Mutating a minibinder against archaeal prefoldin subunit alpha

The target was prefoldin subunit alpha from Archaea: MANEEELNRLAAELQVQQSNGEAIRQQIQAMQSSLLEIGAAMNAVQNLKKVKGDTLVPLGAGVFLSCPKPDPERVVINIGANVMVQKKPEEAVKLLEERQKAIRDAISSAQQDLEQAVSAIDEIKKRANSIAAEEGRNVRPPKE

The starting binder was: PSPRERLRARIEARIAELEAMIAATERAQEARPSRGRPPSHFNDALLQIWRIELRNQLDALADL

Predicted starting complex, target first:
């Protein structure tokens, strides 16, 4: 009775921790993808002055839009909530580097939280196994 | 309202939103001192990300 309630409680806690761990893994994946995008943007901004002549923008189905070469001295960056600001390339790179550092720190923090979730899962399993072993001894026929 | 006035309003609204999110998260962290669970490191990282954006929004407002 008391052991049955404890096993049910542990099973519920296990499901919560497993769901938490999966959510954290998905957050880490999204943040890693964001780091790749930021790196690509920084590379493109740093190479603006190397662009010569018109640029072709693909529209799909083999159709392209021909655009004049971009202004190498100005970029537009979304600083949040679709607030668009014009920055010099050097300033934009510094802002993007700051975002990268913050995201890397967030990934490291999420990995620490994931480790805690994994440890909690392991402790729940150990406690459940200990209770199951105790139940095995108590259930055995005493006169056999 | 002019485009500049609309942009100012958007920046001011975002600043207020960021300040509210930071304050709410800080209050939530302080309200649970006796839970026995370690603090979430991810919440500290979120606070830092929001503070970085807040600084950038304040700079944008000052440049208007």
């Amino acid at each position: 009775m008391a052991n049955e309630e404890e096993l049910n409680r542990l099973a519920a806690e296990l499901q919560v921790q497993q769901s938490n761990g999966e959510a954290i893994r998905q957050q880490i994946q999204a943040m890693q993808s964001s780091l790749l995008e930021i790196g690509a943007a920084m590379n493109a901004v740093q190479n603006l002055k190397k662009v010569k002549g018109d640029t072709l923008v693909p529209l799909g189905a083999g159709v392209f839009l021909s655009c004049p070469k971009p202004d190498p001295e100005r970029v537009v960056i979304n600083i949040g909530a679709n607030v668009m600001v014009q920055k010099k390339p050097e300033e934009a790179v510094k802002l993007l580097e700051e975002r990268q550092k913050a995201i890397r720190d967030a990934i490291s923090s999420a990995q620490q939280d994931l480790e805690q979730a994994v440890s909690a899962i392991d402790e729940i399993k150990k406690r459940a196994n200990s209770i199951a072993a105790e139940e095995g001894r108590n259930v055995r026929p005493p006169k056999e | 309202p002019s485009p500049r006035e609309r942009l100012r309003a958007r920046i001011e609204a975002r600043i207020a939103e960021l300040e509210a999110m930071i304050a709410a998260t800080e209050r939530a962290q302080e309200a649970r001192p006796s839970r026995g669970r370690p603090p979430s490191h991810f919440n500290d990282a979120l606070l830092q990300i929001w503070r970085i954006e807040l600084r950038n929004q304040l700079d944008a407002l000052a440049d208007l």

All structures and outcomes here are computed predictions, and experiments might show something different.

The first candidate carried A45F, I49M and N56A in the binder's second helix, where the original residues touched target A106, A102 and I79, respectively. Its predicted binding surpassed that of the starting design, and it became the baseline. F45 reached across target A102, I103 and A106, M49 lay against target R99 and A102, and A56 still met target I79. Broader nonpolar coverage of the target helix probably helped, though no single mutation could be credited.

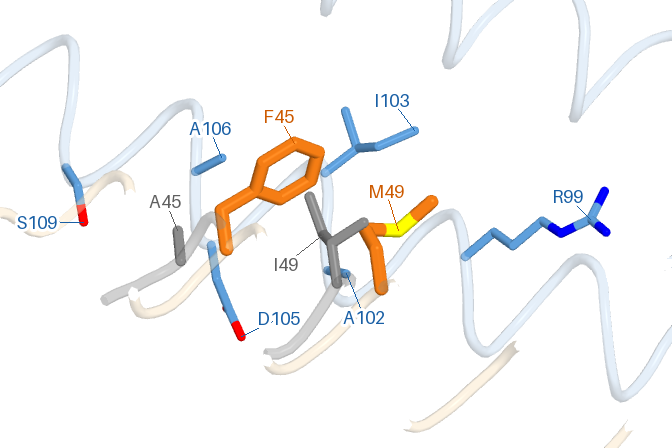
Binder A45F and I49M beside target R99, A102, I103, D105, A106 and S109, with old side chains gray, new ones orange and target residues blue. Dashes in these pictures mark polar contacts in a single prediction; the text goes by what most predictions agree on, which may be fewer bonds.

Next came F45N, Q57A and A60K. Binder F45 covered target A102, I103 and A106, Q57 touched target I79 and V83 and hydrogen-bonded to the G80 backbone, and A60 grazed target I79 and V85. The variant looked like a far worse binder than the baseline in the prediction. No reliable bound arrangement emerged, perhaps because the aromatic ring and the hydrogen-bonding side chain disappeared together.

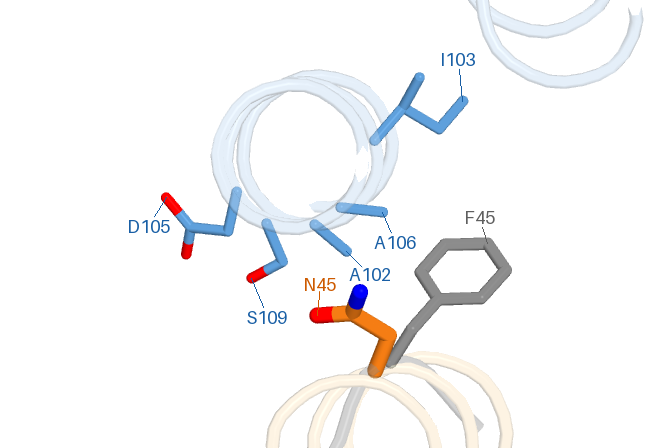
Binder F45N, laid onto the earlier design's pose, near target A102, I103 and A106.

E19R, R37E and L46N changed binder residues with no lasting target contact, while Q57H replaced the glutamine beside target I79, G80 and V83. Predicted affinity increased relative to the baseline, and all four mutations were carried forward. H57 kept the hydrogen bond to the target G80 backbone and rested against I79 and G80, while the other three stayed uninvolved. The ring may have suited this strand, but its effect was not isolated.

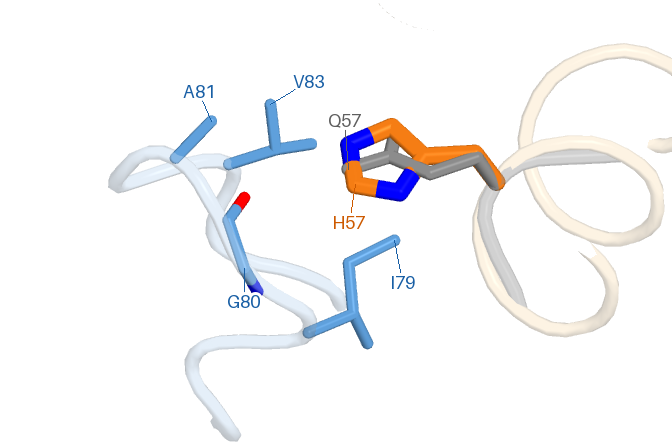
Binder Q57H beside target I79, G80, A81 and V83.

A9R, D44E and W50D altered binder positions that did not steadily engage the target. Computed binding resembled that of the baseline, which was kept. The new residues made no steady contacts either, which likely explained why even swapping tryptophan for a small acid was tolerated.

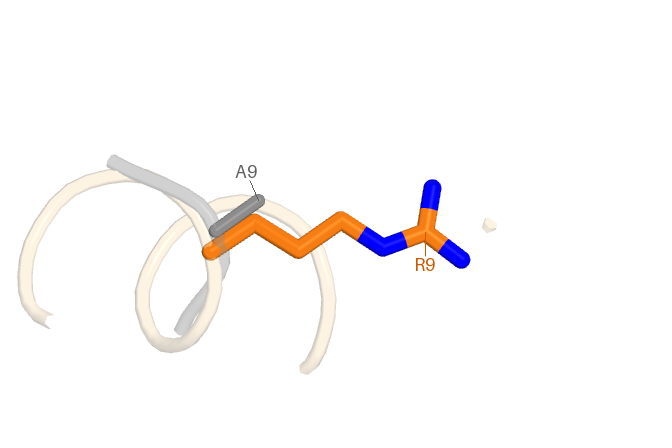
Binder A9R, with no target residue close enough to draw.

H41T, Q48G and I52Y ran along the second helix. Binder H41 touched target S109 and hydrogen-bonded to D113, Q48 met target A102, and I52 lay against target E98 and R99. The modelled variant looked like a much worse binder than the baseline and could not be placed with confidence. Glycine may have loosened the helix, or tyrosine may have crowded the target.

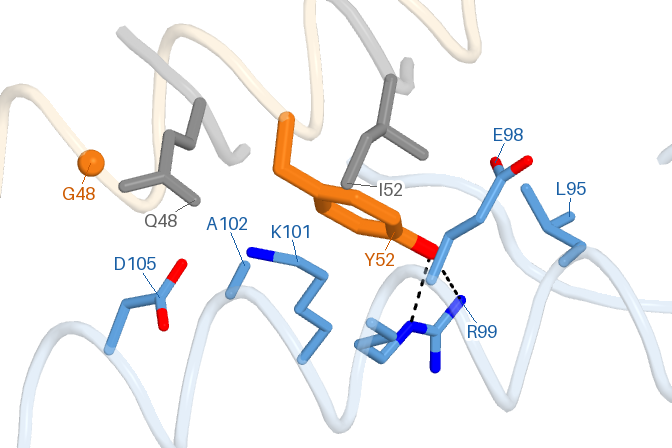
Binder I52Y and Q48G near target L95, E98, R99 and A102.

The next candidate combined L7K, I11E and R55M. Binder L7 brushed target V83, I11 rested against it, and R55 formed a salt bridge with target E98. Expected affinity decreased sharply relative to the baseline, and the complex was uncertain. Placing charges beside a nonpolar valine was a plausible cause, since charged groups are costly to remove from water.

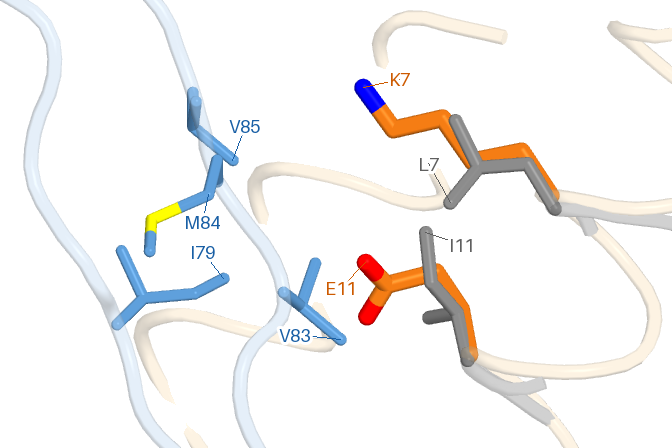
Binder I11E and L7K, overlaid on the earlier design's pose, near target I79, V83, M84 and V85.

R14Q, F45Y, Q48E and R55A replaced binder residues that met, in turn, target A81, the patch around I103, A102 and E98. Predicted binding trailed far behind that of the baseline. Q14 and Y45 preserved the old contacts, but E48, while still touching target A102, sat near the negatively charged target D105. The salt bridge vanished, as did binder H57's hydrogen bond to target G80. Charge repulsion and lost polar bonds probably shared the cost.

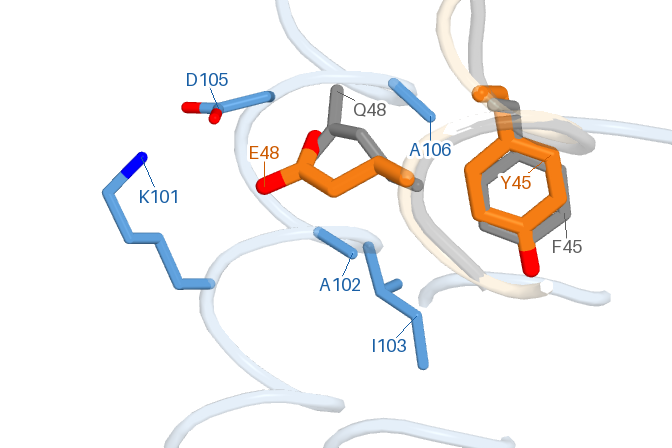
Binder F45Y and Q48E beside target K101, A102, I103, D105 and A106.

R10H, Q48R and E53L followed. Binder R10 hydrogen-bonded to the backbone of target N82, while Q48 touched target A102 and E53 touched target G80. In the model, this looked like a far weaker binder than the baseline. With no dependable complex, the cause was unclear, although histidine may have been too short to reach the target loop.

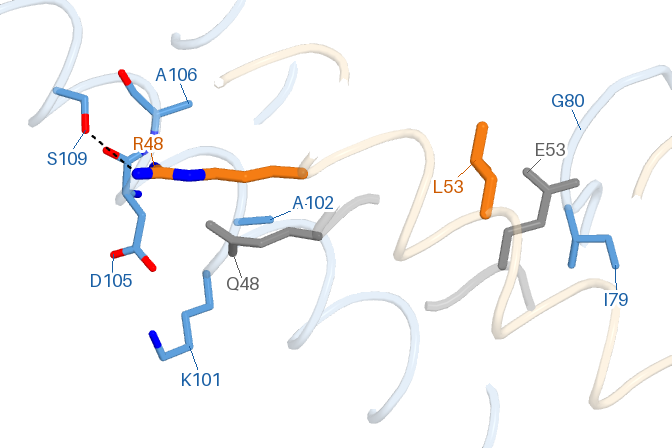
Binder Q48R and E53L near target I79, G80, A102 and D105.

L7R, H41N and R55N changed the binder residues that grazed target V83, bonded to target D113 and paired with target E98. Predicted affinity roughly matched the baseline, so the mutations were not adopted. R7 hydrogen-bonded to the target M84 backbone, N41 reproduced histidine's contacts with target S109 and D113, and N55 lost touch with the target. The salt bridge therefore seemed dispensable, unless the new backbone bond had offset its loss.

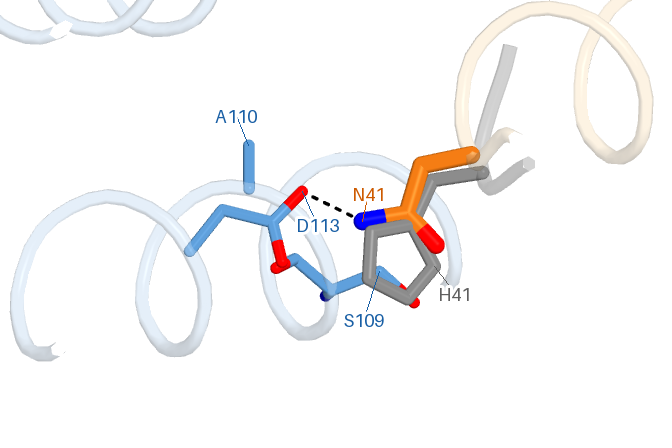
Binder H41N beside target S109, A110 and D113.

Another candidate carried H41S, A56L and H57S. Binder H41 engaged target S109 and D113, A56 touched target I79, and H57 held target I79 and G80. Its computed binding fell far short of the baseline's. S41 bonded to target Q27 and D113, and L56 added target L95, but S57 only skimmed target I79. Binder M49 also lost target R99 and A102, and F45 traded target A102 for M31. The new contacts apparently could not make up for the missing G80 bond and the disturbed central packing.

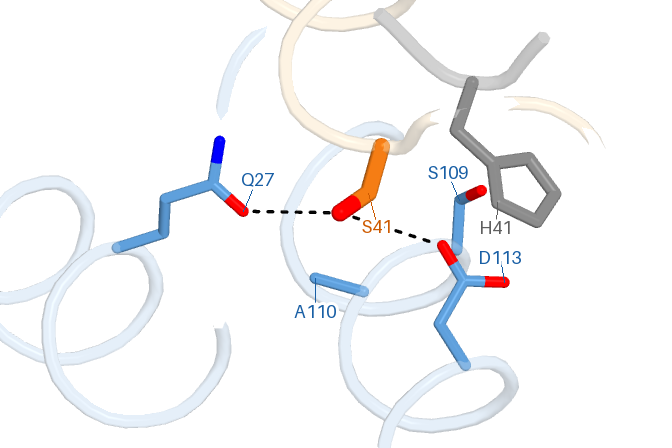
Binder H41S beside target Q27, S109, A110 and D113.

R10E, H41L and A60I replaced the binder's hydrogen-bond partners for target N82 and D113, along with an alanine lightly touching target I79 and V85. The variant was predicted to be a much poorer binder than the baseline, and its position was unresolved. Leucine's side chain cannot hydrogen-bond and glutamate makes a poor donor, so both polar links may have failed.

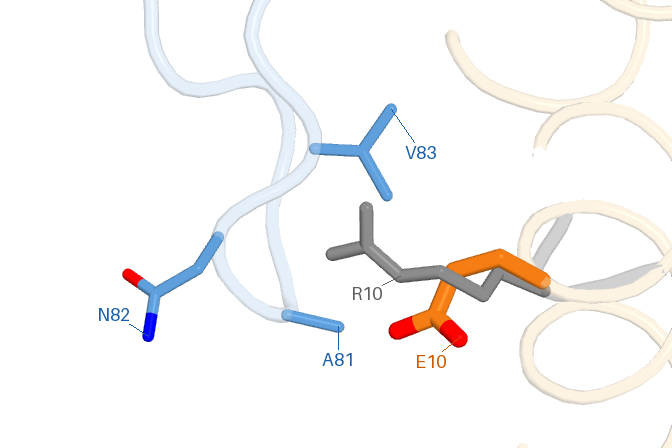
Binder R10E, placed on the earlier design's pose, near target A81, N82 and V83.

With R14F, A56L and H57S, the affected binder residues had rested on target A81, I79, and the I79 and G80 pair, respectively. Modelled affinity dropped steeply relative to the baseline, with no convincing bound structure. A56L and H57S had now fared badly together twice, which cast suspicion on the pair without separating them.

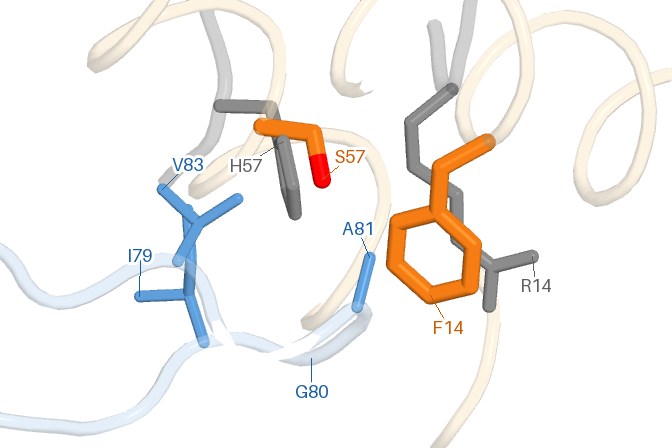
Binder H57S and R14F near target I79, G80, A81 and V83.

F45Y, R55Y, A56S and H57N altered the binder's contacts with the target patch around I103, with E98, with I79 and with the G80 backbone. Expected binding lagged far behind that of the baseline. No trustworthy complex was available to explain it, though more polar side chains at binder positions 45 and 56 might have suited their nonpolar partners poorly.

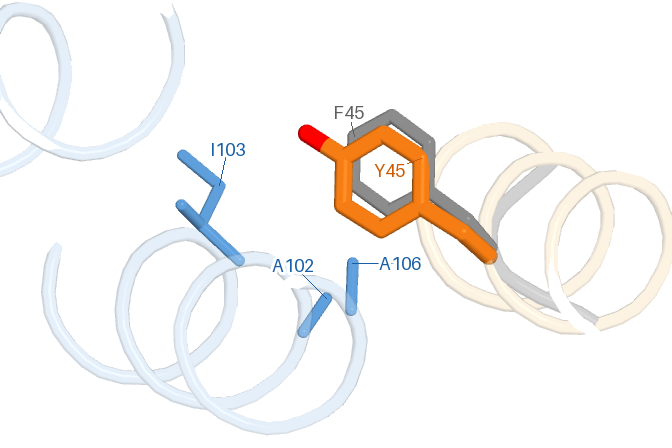
Binder F45Y, superimposed on the earlier design's pose, near target A102, I103 and A106.

R10M, R14F, H41K and Q48Y spanned both binder helices, replacing the partners of target N82, A81, D113 and A102, respectively. The prediction made this look like a far worse binder than the baseline and left its placement in doubt. Methionine could not have supplied arginine's hydrogen bond, but any of the four mutations might have contributed.

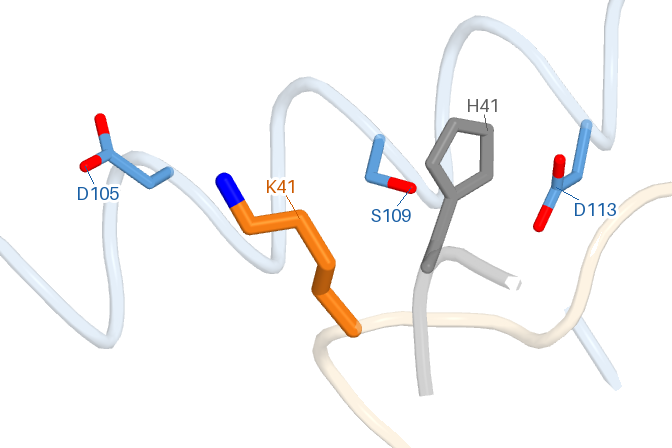
Binder H41K near target D105, S109 and D113.

E53Y, R55N and H57T came next. Binder E53 and H57 both touched target G80, and R55 paired with target E98. Computed affinity decreased greatly relative to the baseline, and no binding geometry was well supported. Because R55N had been tolerated in another combination, the two mutations facing G80 were the likelier causes.

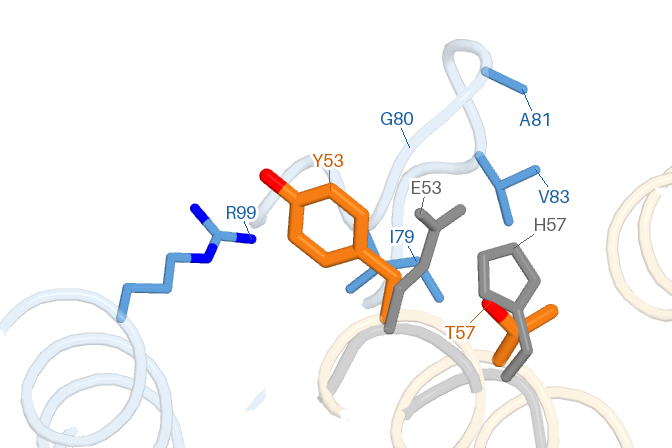
Binder H57T and E53Y near target I79, G80, A81, V83 and R99.

A20G, P33A and F42A changed binder residues without steady target contacts in the baseline, although F42 had touched the target in the starting design. Predicted binding exceeded that of the baseline, and all three mutations were carried forward. None of the new residues engaged the target steadily, so contacts did not explain the gain. An effect on the binder's own shape was possible.

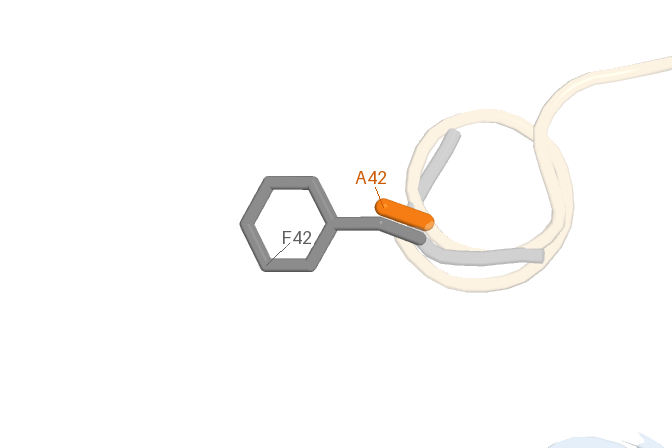
Binder F42A, with no target residue near enough to show.

L7Y, R10I and A60G replaced the binder arginine bonded to target N82 and two residues making glancing contact with target V83, I79 and V85. The modelled variant looked much weaker as a binder than the new baseline and had no reliable placement. Every candidate lacking R10 had fared poorly, suggesting that its backbone bond mattered, though it was never mutated alone.

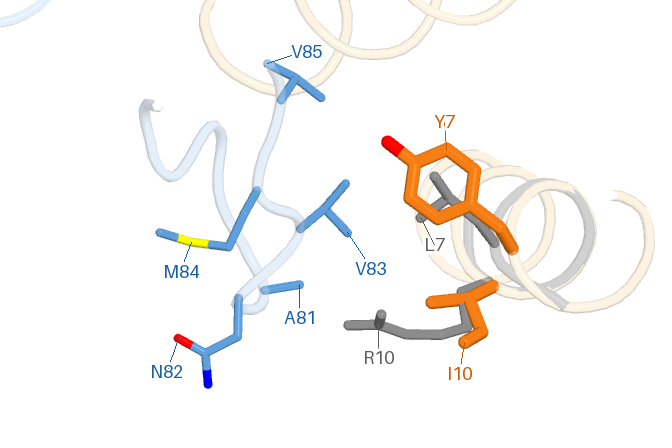
Binder R10I and L7Y, laid onto the earlier design's pose, near target A81, N82, V83, M84 and V85.

A9R, Q29E and D59E involved two binder positions outside the interface and D59, which only brushed target K87. Expected affinity was about level with the baseline, which stayed in place. E59 formed a salt bridge with target K87, while R9 and E29 found no steady partner. The bridge may have gained little because water competes for charged groups.

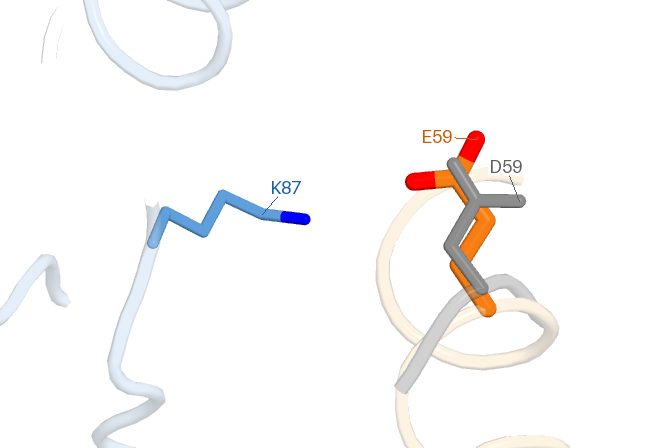
Binder D59E beside target K87.

F45N, E53N, A56L and D59N changed binder residues that covered the target patch around I103, touched G80, met I79 and grazed K87. Predicted binding trailed that of the baseline by a wide margin. N45 kept target A106 and bonded to S109 but gave up A102 and I103. Binder N53 merely skimmed target I79, N59 made no steady contact, and I52 lost target R99, although L56 again reached target L95. Lost packing probably outweighed the additions.

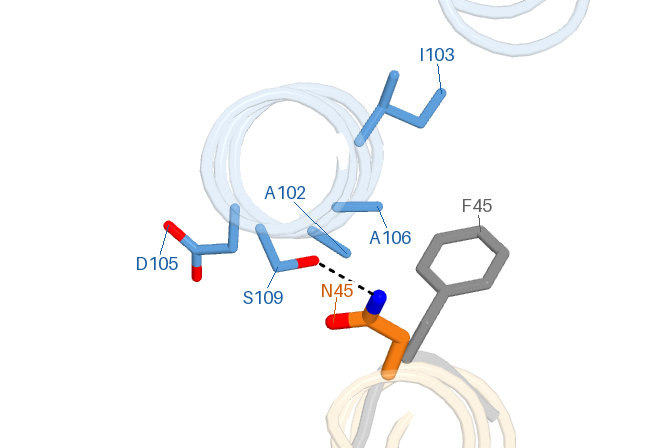
Binder F45N beside target A102, I103, D105, A106 and S109.

The best design overall carried E19R, A20G, P33A, R37E, F42A, A45F, L46N, I49M, N56A and Q57H. It was predicted to bind far better than the start, with a confidently modelled interface.

Its sequence was: PSPRERLRARIEARIAELRGMIAATERAQEARASRGEPPSHANDFNLQMWRIELRAHLDALADL

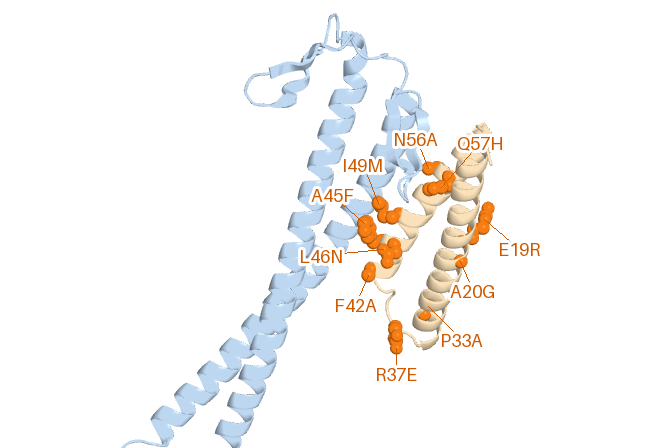
The whole final complex, with the target pale blue, the binder pale orange and side chains that differ from the start as orange spheres.

For this target, the predictions favored nonpolar coverage of its helix from E98 to A106, supplied by phenylalanine at binder position 45, methionine at 49 and isoleucine at 52, with a neutral glutamine at 48. Against the target's strands and loop from I79 to V83, they favored a small alanine at binder position 56, a nonpolar isoleucine at 11, the packing of R14 and E53, and a residue at 57 that could both pack and hydrogen-bond to the target G80 backbone, as histidine did. Hydrogen-bond donors completed the interface: arginine at binder position 10 for the target N82 backbone, and histidine or asparagine at 41 for target D113.

The predictions disfavored candidates that put an acid at binder position 11 or 48, made 45 more polar, enlarged 56, or replaced R10, H57 or A60. Candidates could lose the salt bridge to target E98 or gain one to target K87 with little net change in predicted binding. Since mutations always came in groups, each of these preferences remained an inference from combinations.